Biochemist: What surface does the binder cover on our target, a bacterial ester cyclase?

Structural biologist: Mostly loops, along with a short stretch of helix. The binder is a helical minibinder of 91 residues. Every structure we discuss, and every gain, loss or tie, is computed rather than measured.

Biochemist: The target sequence is: MSTTRELHRAVYEAVPDRDFERLREIYHPDCSYTGGDGVEHRGVAAVLAVVETFTTAFPDLAIEIRHQHLPSQSVSIVEYVFAGTHRGDLEGIPPTGRRMEVVACSVVEVREGRIGWERDYYDTLALMEQLGVAGNRLDGNP

The starting binder, our first parent sequence, is: DAERERILTRIRLNLFIVAYAASEEILREFLNKVKKDLKKLRRKGYGPEILEELLREVEEYEGKSPSAVQDFAEKAQKRLKEFLKELQRAS

In silico complex, binder last:
């Protein structure tokens, strides 16, 4: 059985490889996941859908773990960077061809040897600005 | 259901994009996407008052200036975020 340290790090190995079978083993079937939009999703299928969305939008997605903190035997916090080139659809945003690089922080709790819940924190506005779909306020004059 | 949740998440993201849109073209495109998704939820039988009110407001703001639309969209995405949190607590 993988330790909490190993289990959380395995996510960031599996995501760029699009290893959905491994991700299904890492996450508890009835886990919860909250991403950068602040909305909770239930079940491992929802987690896989998020991974599918991001790896489709950024086929060259890369993840660099910067720090890992283990406040308890069941809780892990990973600070990481995810980066890629926007070459696929991202929730209705057609590919921009732009590169993004976003700092993130993930908190997980492990139960029964699997991730039972995860909160993933990153700056959605910064991501959208890097893709060129968000920017300064528009005004009424050309 | 999973489709309903996905549509609601997309509506909120698209309102966020309207609020901070890099151009009027992007603003108008994504506001229209919000309208279509709200109508899709209604067609599927899901229409709590907050979403019916939101649809009326989207239709009202379609003809307004970009800055007025962005002010609306920023407030609307925050209201929808709070609504989604209430649904999360109830489940």
């Amino acid at each position: 059985m993988s330790t909490t340290r190993e289990l959380h790090r395995a996510v960031y190995e599996a995501v760029p490889d699009r290893d959905f079978e491994r991700l299904r083993e890492i996450y508890h079937p009835d886990c919860s996941y909250t991403g950068g939009d602040g909305v909770e999703h239930r079940g491992v299928a929802a987690v896989l859908a998020v991974v599918e969305t991001f790896t489709t939008a950024f086929p060259d997605l890369a993840i660099e773990i910067r720090h890992q903190h283990l406040p308890s035997q069941s809780v892990s916090i990973v600070e990481y960077v995810f980066a890629g080139t926007h070459r696929g659809d991202l929730e209705g945003i057609p590919p921009t061809g732009r590169r993004m690089e976003v700092v993130a922080c993930s908190v997980v709790e492990v139960r029964e040897g699997r991730i039972g819940w995860e909160r993933d924190y990153y700056d959605t506005l910064a991501l959208m600005e890097q893709l060129g779909v968000a920017g300064n306020r528009l005004d009424g004059n050309p | 259901d999973a489709e309903r949740e996905r549509i609601l998440t997309r509506i909120r993201l698209n309102l966020f994009i309207v609020a901070y849109a890099a151009s009027e073209e992007i603003l108008r495109e994504f506001l229209n996407k919000v309208k279509k998704d709200l109508k899709k939820l209604r067609r599927k039988g899901y229409g709590p008052e907050i979403l019916e009110e939101l649809l009326r407001e989207v239709e009202e703001y379609e003809g307004k200036s970009p800055s007025a639309v962005q002010d609306f969209a920023e407030k609307a995405q925050k209201r929808l975020k709070e609504f989604l949190k209430e649904l999360q607590r109830a489940s």

What do Ser23→Val and Phe30→Leu together do to affinity?

Structural biologist: They sharply reduce predicted affinity. In the parent sequence, loop residue Ser23 grazes the target's Leu138, and Phe30 in helix 2 rests against the target's Ile93. The candidate has no reliable bound arrangement, and we cannot divide the blame between its mutations.

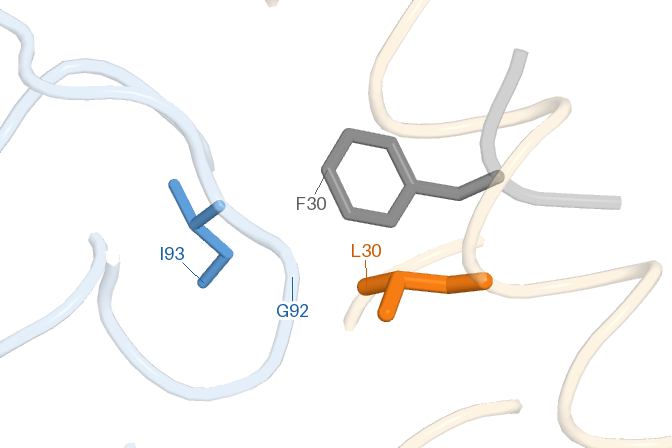
Phe30→Leu near target Gly92 and Ile93, with the old side chain gray, the new one orange and target residues blue. In every panel, a dashed line is a polar contact in that particular model; only those that persist from model to model count as bonds in the text.

Biochemist: True or false: Ser23→Leu alone changes binding very little.

Structural biologist: False; predicted binding deteriorates greatly, again without a dependable pose. Serine's faint contact with target Leu138 hardly explains that. Perhaps the binder's loop needs a small or polar residue here to hold its shape.

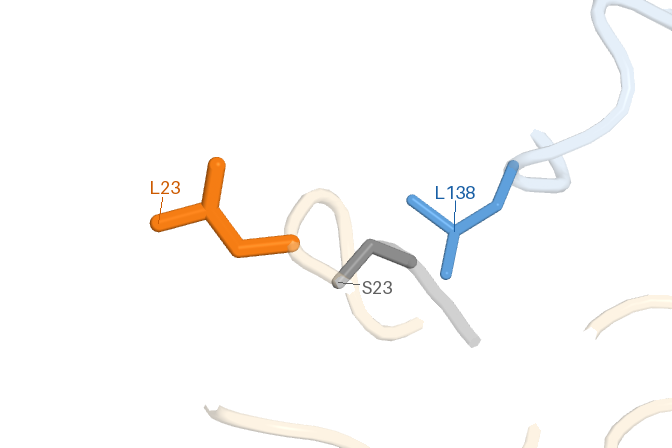
Ser23→Leu beside target Leu138.

Biochemist: Rank Ala22→Val against the parent sequence.

Structural biologist: The parent is predicted to bind far more strongly. Ala22, in the same loop, nestles against target Val133 and Ala134 and makes a backbone-to-backbone hydrogen bond with Val133. The candidate has no convincing placement; branched valine may prevent the close approach that bond requires.

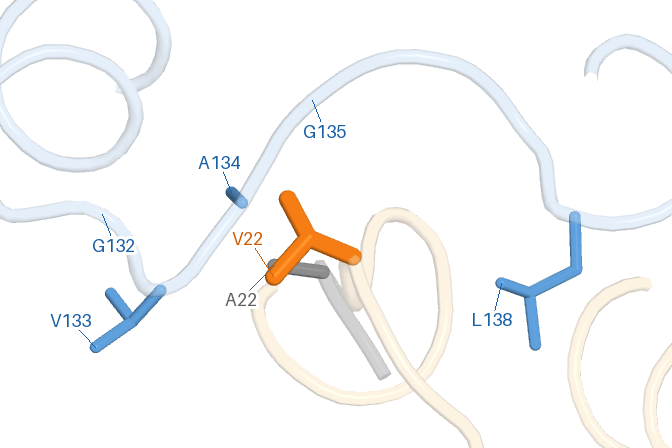
Ala22→Val near target Val133, Ala134 and Gly135.

Biochemist: How does Tyr20→His affect affinity?

Structural biologist: It raises predicted affinity, so this becomes the parent sequence. At this helix 1 position, both rings lie against target Leu125, and the backbone hydrogen bond to target Gly135 persists. The smaller ring may fit more comfortably, but the contacts themselves show no reason for the gain.

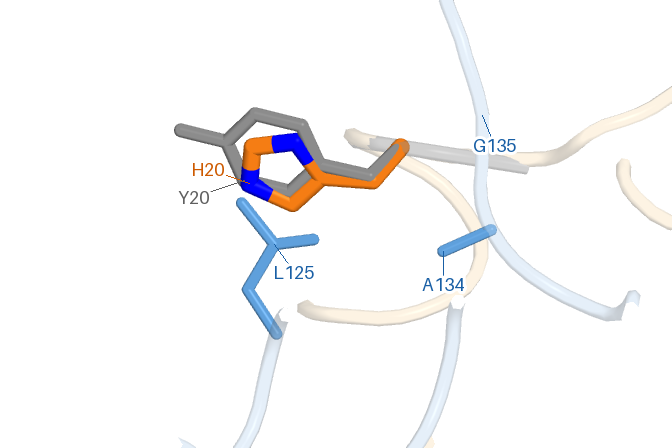
Tyr20→His near target Leu125, Ala134 and Gly135.

Biochemist: True or false: Leu27→Asp makes little difference.

Structural biologist: False; modelled binding is much worse, with no trustworthy pose. Leu27 in helix 2 makes a hydrophobic contact with target Leu138. Aspartate probably gives that up while putting a charge where it is costly to strip away water.

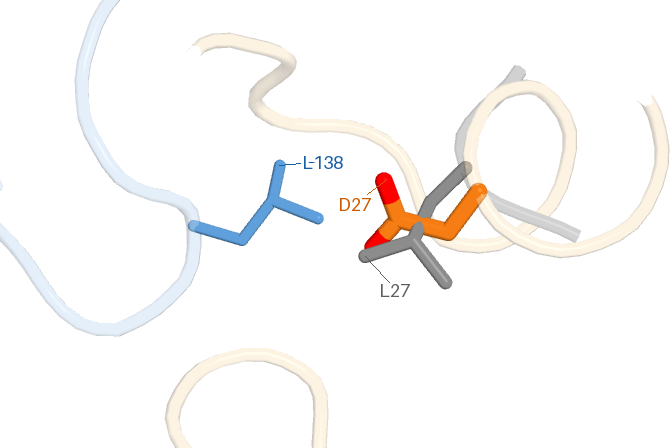
Leu27→Asp near target Leu138, with the candidate laid onto the earlier design's pose.

Biochemist: Which binds more strongly, Ala21→Ile or the parent?

Structural biologist: The parent, by a wide predicted margin. Loop residue Ala21 brushes the target from Val133 through Asn136, and at Leu138. The isoleucine candidate finds no clear way to dock, which suggests that those light contacts do not mean there is room to spare.

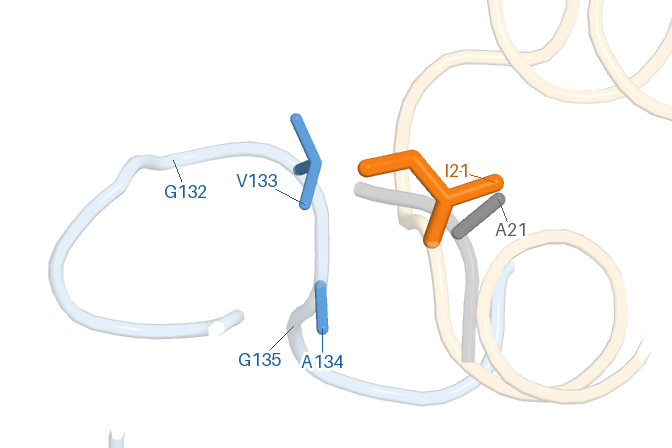
Ala21→Ile near target Gly132 through Gly135, with the candidate laid onto the earlier design's pose.

Biochemist: What does Phe16→Leu do to affinity?

Structural biologist: It reduces predicted affinity. Phe16 in helix 1 covers Thr124 and Leu125 on the target's helix, whereas leucine only skims Thr124. A hydrogen bond from the binder's Ser67 to target Arg137 also disappears. Hydrophobicity alone seems insufficient without the ring's reach and breadth.

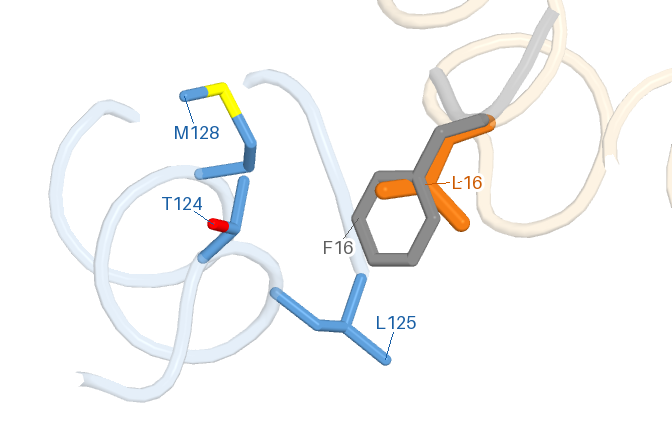
Phe16→Leu near target Thr124, Leu125 and Met128.

Biochemist: True or false: Phe30→Tyr changes binding very little.

Structural biologist: True, according to the prediction, and the parent stays. Phenylalanine's firm contact with target Ile93 gives way to light contacts with Gly92, Ile93, Pro94 and Val133. The added hydroxyl appears tolerated but brings no advantage.

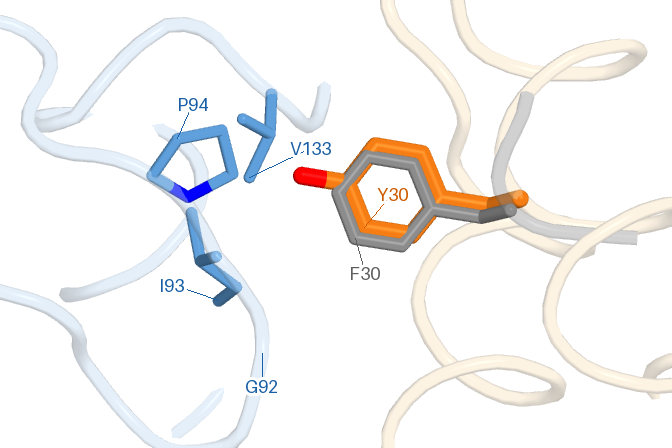
Phe30→Tyr near target Gly92, Ile93, Pro94 and Val133.

Biochemist: How does Ala21→Ser rank against the parent?

Structural biologist: The parent is expected to bind much more strongly. Alanine's light contacts around target Val133 and Ala134 give way to an uncertain pose. Since serine is barely larger and isoleucine also fares badly, this loop position may be sensitive to both polarity and size.

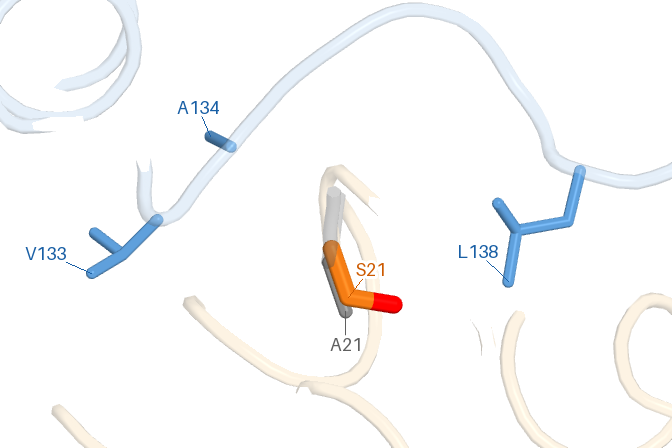
Ala21→Ser near target Val133, Ala134 and Leu138.

Biochemist: What happens to affinity with Arg10→Leu?

Structural biologist: It falls in the prediction. Both side chains lean on target Glu91 from helix 1, so the contacts do not explain the drop. One possibility is that arginine's positive charge complements the glutamate even without a salt bridge.

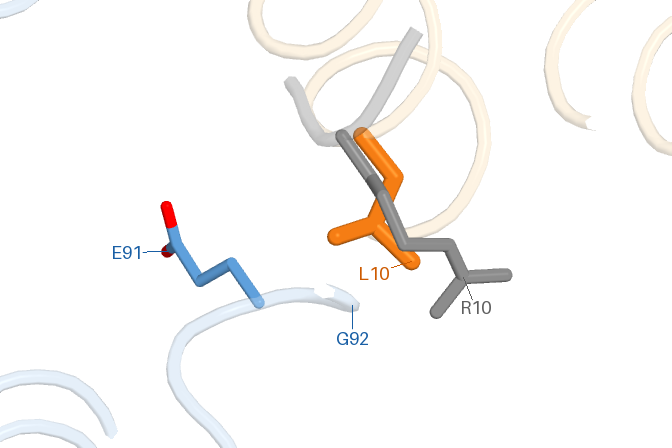
Arg10→Leu near target Glu91 and Gly92.

Biochemist: True or false: Ser23→Trp leaves binding much as it is.

Structural biologist: False; computed binding deteriorates badly. Serine's slight touch on target Leu138 is replaced by no credible docking at all. Every candidate with a larger, more hydrophobic residue here has suffered, consistent with a loop that depends on serine's size or polarity.

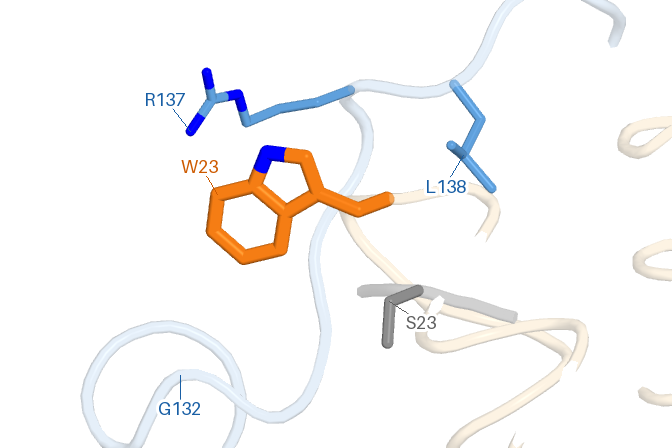
Ser23→Trp near target Gly132, Arg137 and Leu138.

Biochemist: Rank Thr9→Arg against the parent.

Structural biologist: The candidate appears stronger in the prediction and becomes the parent sequence. From helix 1, threonine scarcely reaches target Asp37. Arginine forms a salt bridge with it, lies along Val39 and His41, and hydrogen-bonds to His41 and the Glu40 backbone. The binder's Lys81 also gains contact with target Gly38. A long, positive hydrogen-bond donor seems well matched to this acidic loop.

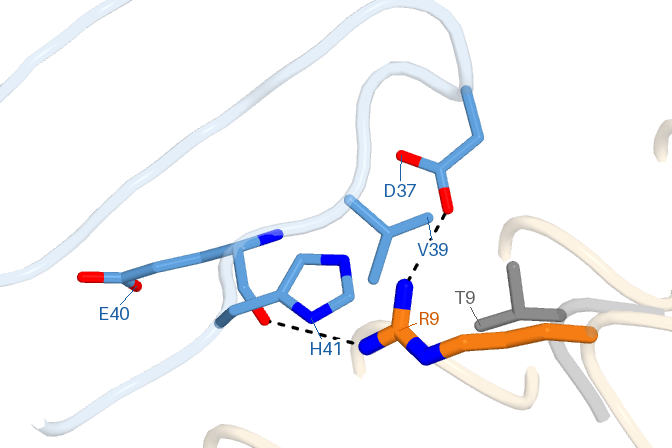
Thr9→Arg near target Asp37, Val39, Glu40 and His41.

Biochemist: What does Ser67→Leu do to affinity?

Structural biologist: It lowers predicted affinity. Ser67 in helix 4 hydrogen-bonds to target Arg137 through both backbone and side chain. Leucine loses those bonds and settles against target Asp139, probably a poor trade, since a hydrocarbon offers little to a carboxylate.

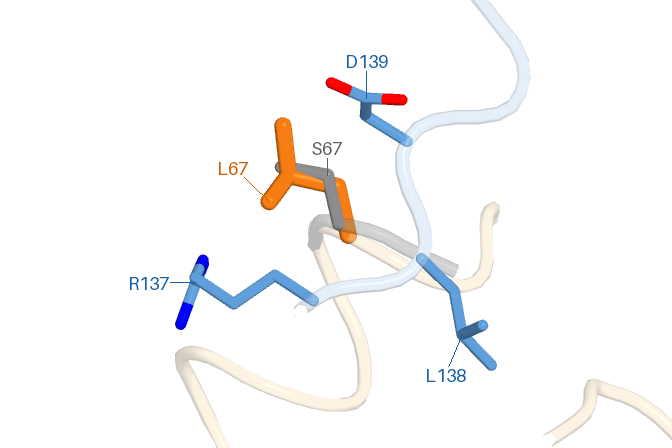
Ser67→Leu near target Arg137, Leu138 and Asp139.

Biochemist: True or false: Ala21→Arg has little effect on binding.

Structural biologist: False; predicted binding is far weaker, and no bound position is well supported. Alanine's glancing fit along the target's Val133 loop has now tolerated neither a hydrophobic, a small polar nor a charged replacement. I infer that little beyond a methyl group suits it.

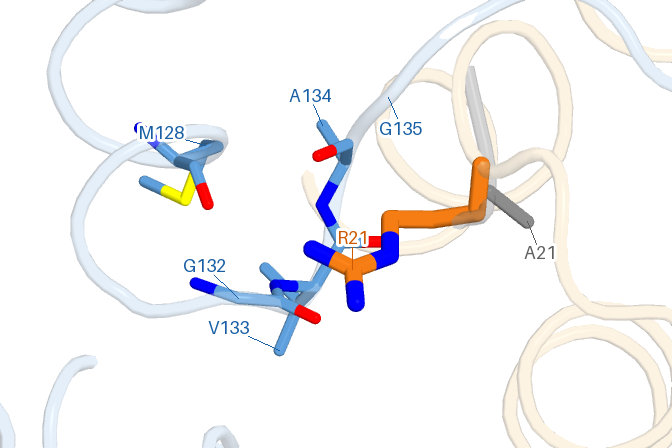
Ala21→Arg near target Met128 and Gly132 through Gly135, with the candidate laid onto the earlier design's pose.

Biochemist: Which is stronger, the parent or a candidate with His20→Ser and Gln70→Val?

Structural biologist: The parent is predicted to be far stronger; the candidate's pose is unresolved. His20 contacts target Leu125 and Gly135, while Gln70 in helix 4 lies against target Leu138 and hydrogen-bonds to its backbone. Serine lacks the ring and valine lacks the amide, so either mutation or both could be responsible.

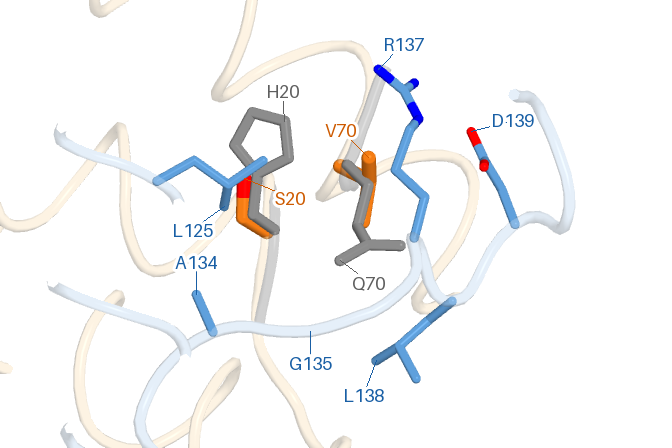
His20→Ser and Gln70→Val near target Leu125, Gly135, Arg137 and Leu138.

Biochemist: How does affinity respond to Ser91→Glu?

Structural biologist: Predicted affinity is about the same, so serine stays. This residue at the binder's C-terminal tip has no lasting contact with the target, and glutamate only brushes target Arg42. Opposite charges probably gain little from so loose an encounter.

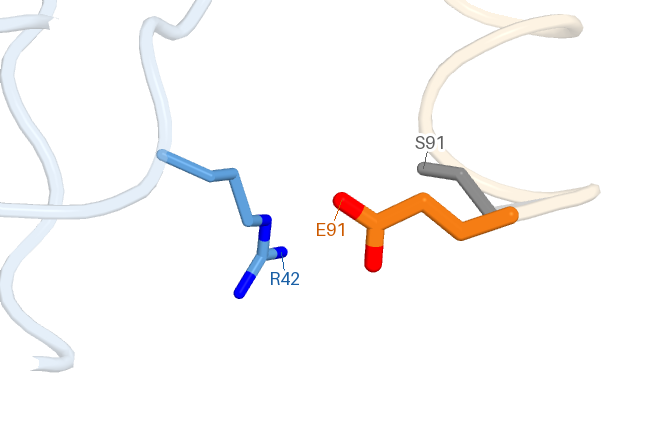
Ser91→Glu near target Arg42.

Biochemist: True or false: Arg9→Trp changes binding very little.

Structural biologist: False; modelled binding drops steeply. Tryptophan keeps contact with target Val39 but loses the Asp37 salt bridge and the hydrogen bonds to Glu40 and His41. The binder's Arg10, Ile17 and Ala22 also lose contact with target Glu91, Met128 and Val133, respectively. Bulk apparently cannot replace arginine's polar interactions, and it may shift the whole binder.

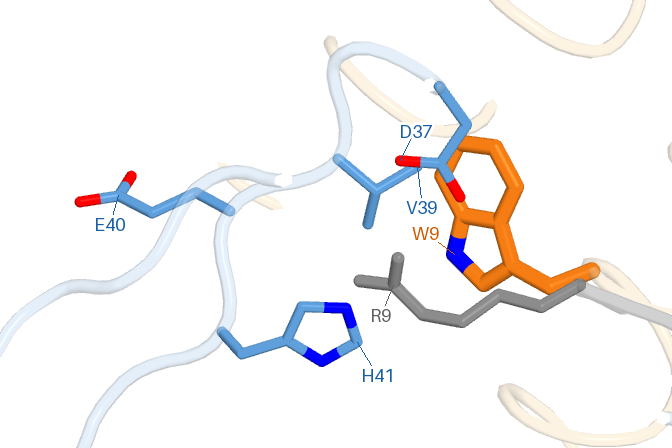
Arg9→Trp near target Asp37, Val39, Glu40 and His41.

Biochemist: Rank the combination of Asn14→His and Lys85→Ile against the parent.

Structural biologist: The candidate is predicted to be much stronger and becomes the parent sequence. In helix 1, Asn14 only grazes target Glu91, whereas histidine hydrogen-bonds to its backbone and rests on Gly92. In helix 4, position 85 swaps a faint contact with target Gly38 for one with Val39.

Elsewhere, the binder's Arg9 gains a hydrogen bond to the target's Val39 backbone, and the backbone of Gln88 gains one to target Arg42, while Ser67 loses one to target Arg137. Histidine's new contacts are suggestive, but neither mutation appears alone, so the credit belongs to the pair.

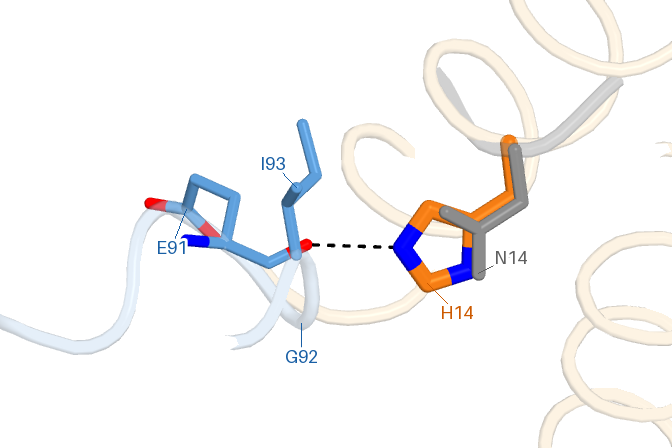
Asn14→His near target Glu91, Gly92 and Ile93.

Biochemist: What does Gln88→Asn do to affinity?

Structural biologist: It leaves predicted affinity essentially unchanged, and glutamine stays. From helix 4, the shorter amide still hydrogen-bonds to the target's Glu40 backbone, although the backbone bond to Arg42 is lost. That bond seems to contribute little.

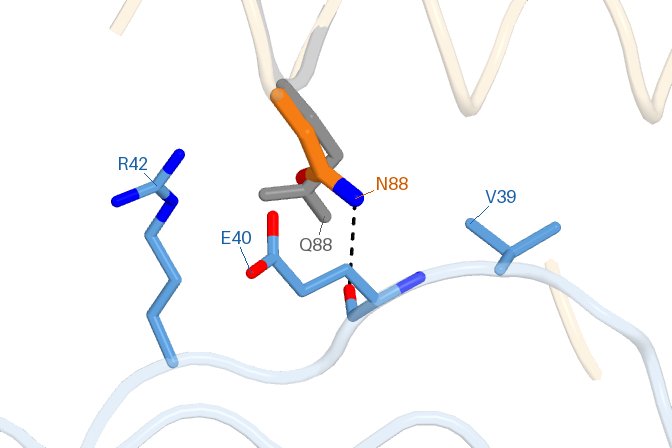
Gln88→Asn near target Val39, Glu40 and Arg42.

Biochemist: Which design comes out best overall?

Structural biologist: The one carrying Thr9→Arg, Asn14→His, Tyr20→His and Lys85→Ile. It is predicted to bind far better than the starting binder, with a well-defined modelled interface.

Its sequence is: DAERERILRRIRLHLFIVAHAASEEILREFLNKVKKDLKKLRRKGYGPEILEELLREVEEYEGKSPSAVQDFAEKAQKRLKEFLIELQRAS

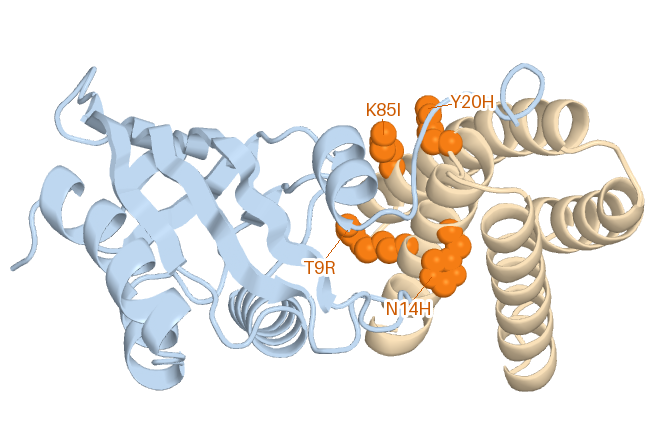
The whole final complex, with the target pale blue, the binder pale orange and side chains that differ from the start as orange spheres.

Biochemist: So what does this target want from a binder?

Structural biologist: The predictions favor polar partners for its acidic loops. That means arginine at binder position 9 for target Asp37 and the neighboring backbone, and arginine over leucine at 10, beside target Glu91. They also favor His14 and Ile85, taken as a pair.

For the target's hydrophobic surface, they favor phenylalanine at 16 and histidine at 20 against Leu125, an aromatic ring at 30 near Ile93, and leucine at 27 against Leu138. The binder's loop does best left small, as Ala21, Ala22 and Ser23, with the backbone of Ala22 bonded to target Val133. Serine is preferred to leucine at 67, and Gln70 is worth keeping for its bond to the target's Leu138 backbone, though its role is never isolated. Positions 88 and 91 look more forgiving.

Above all, the predictions argue against enlarging the side chains in that small loop, putting a negative charge at 27, or trading the polar reach of Arg9 for aromatic bulk.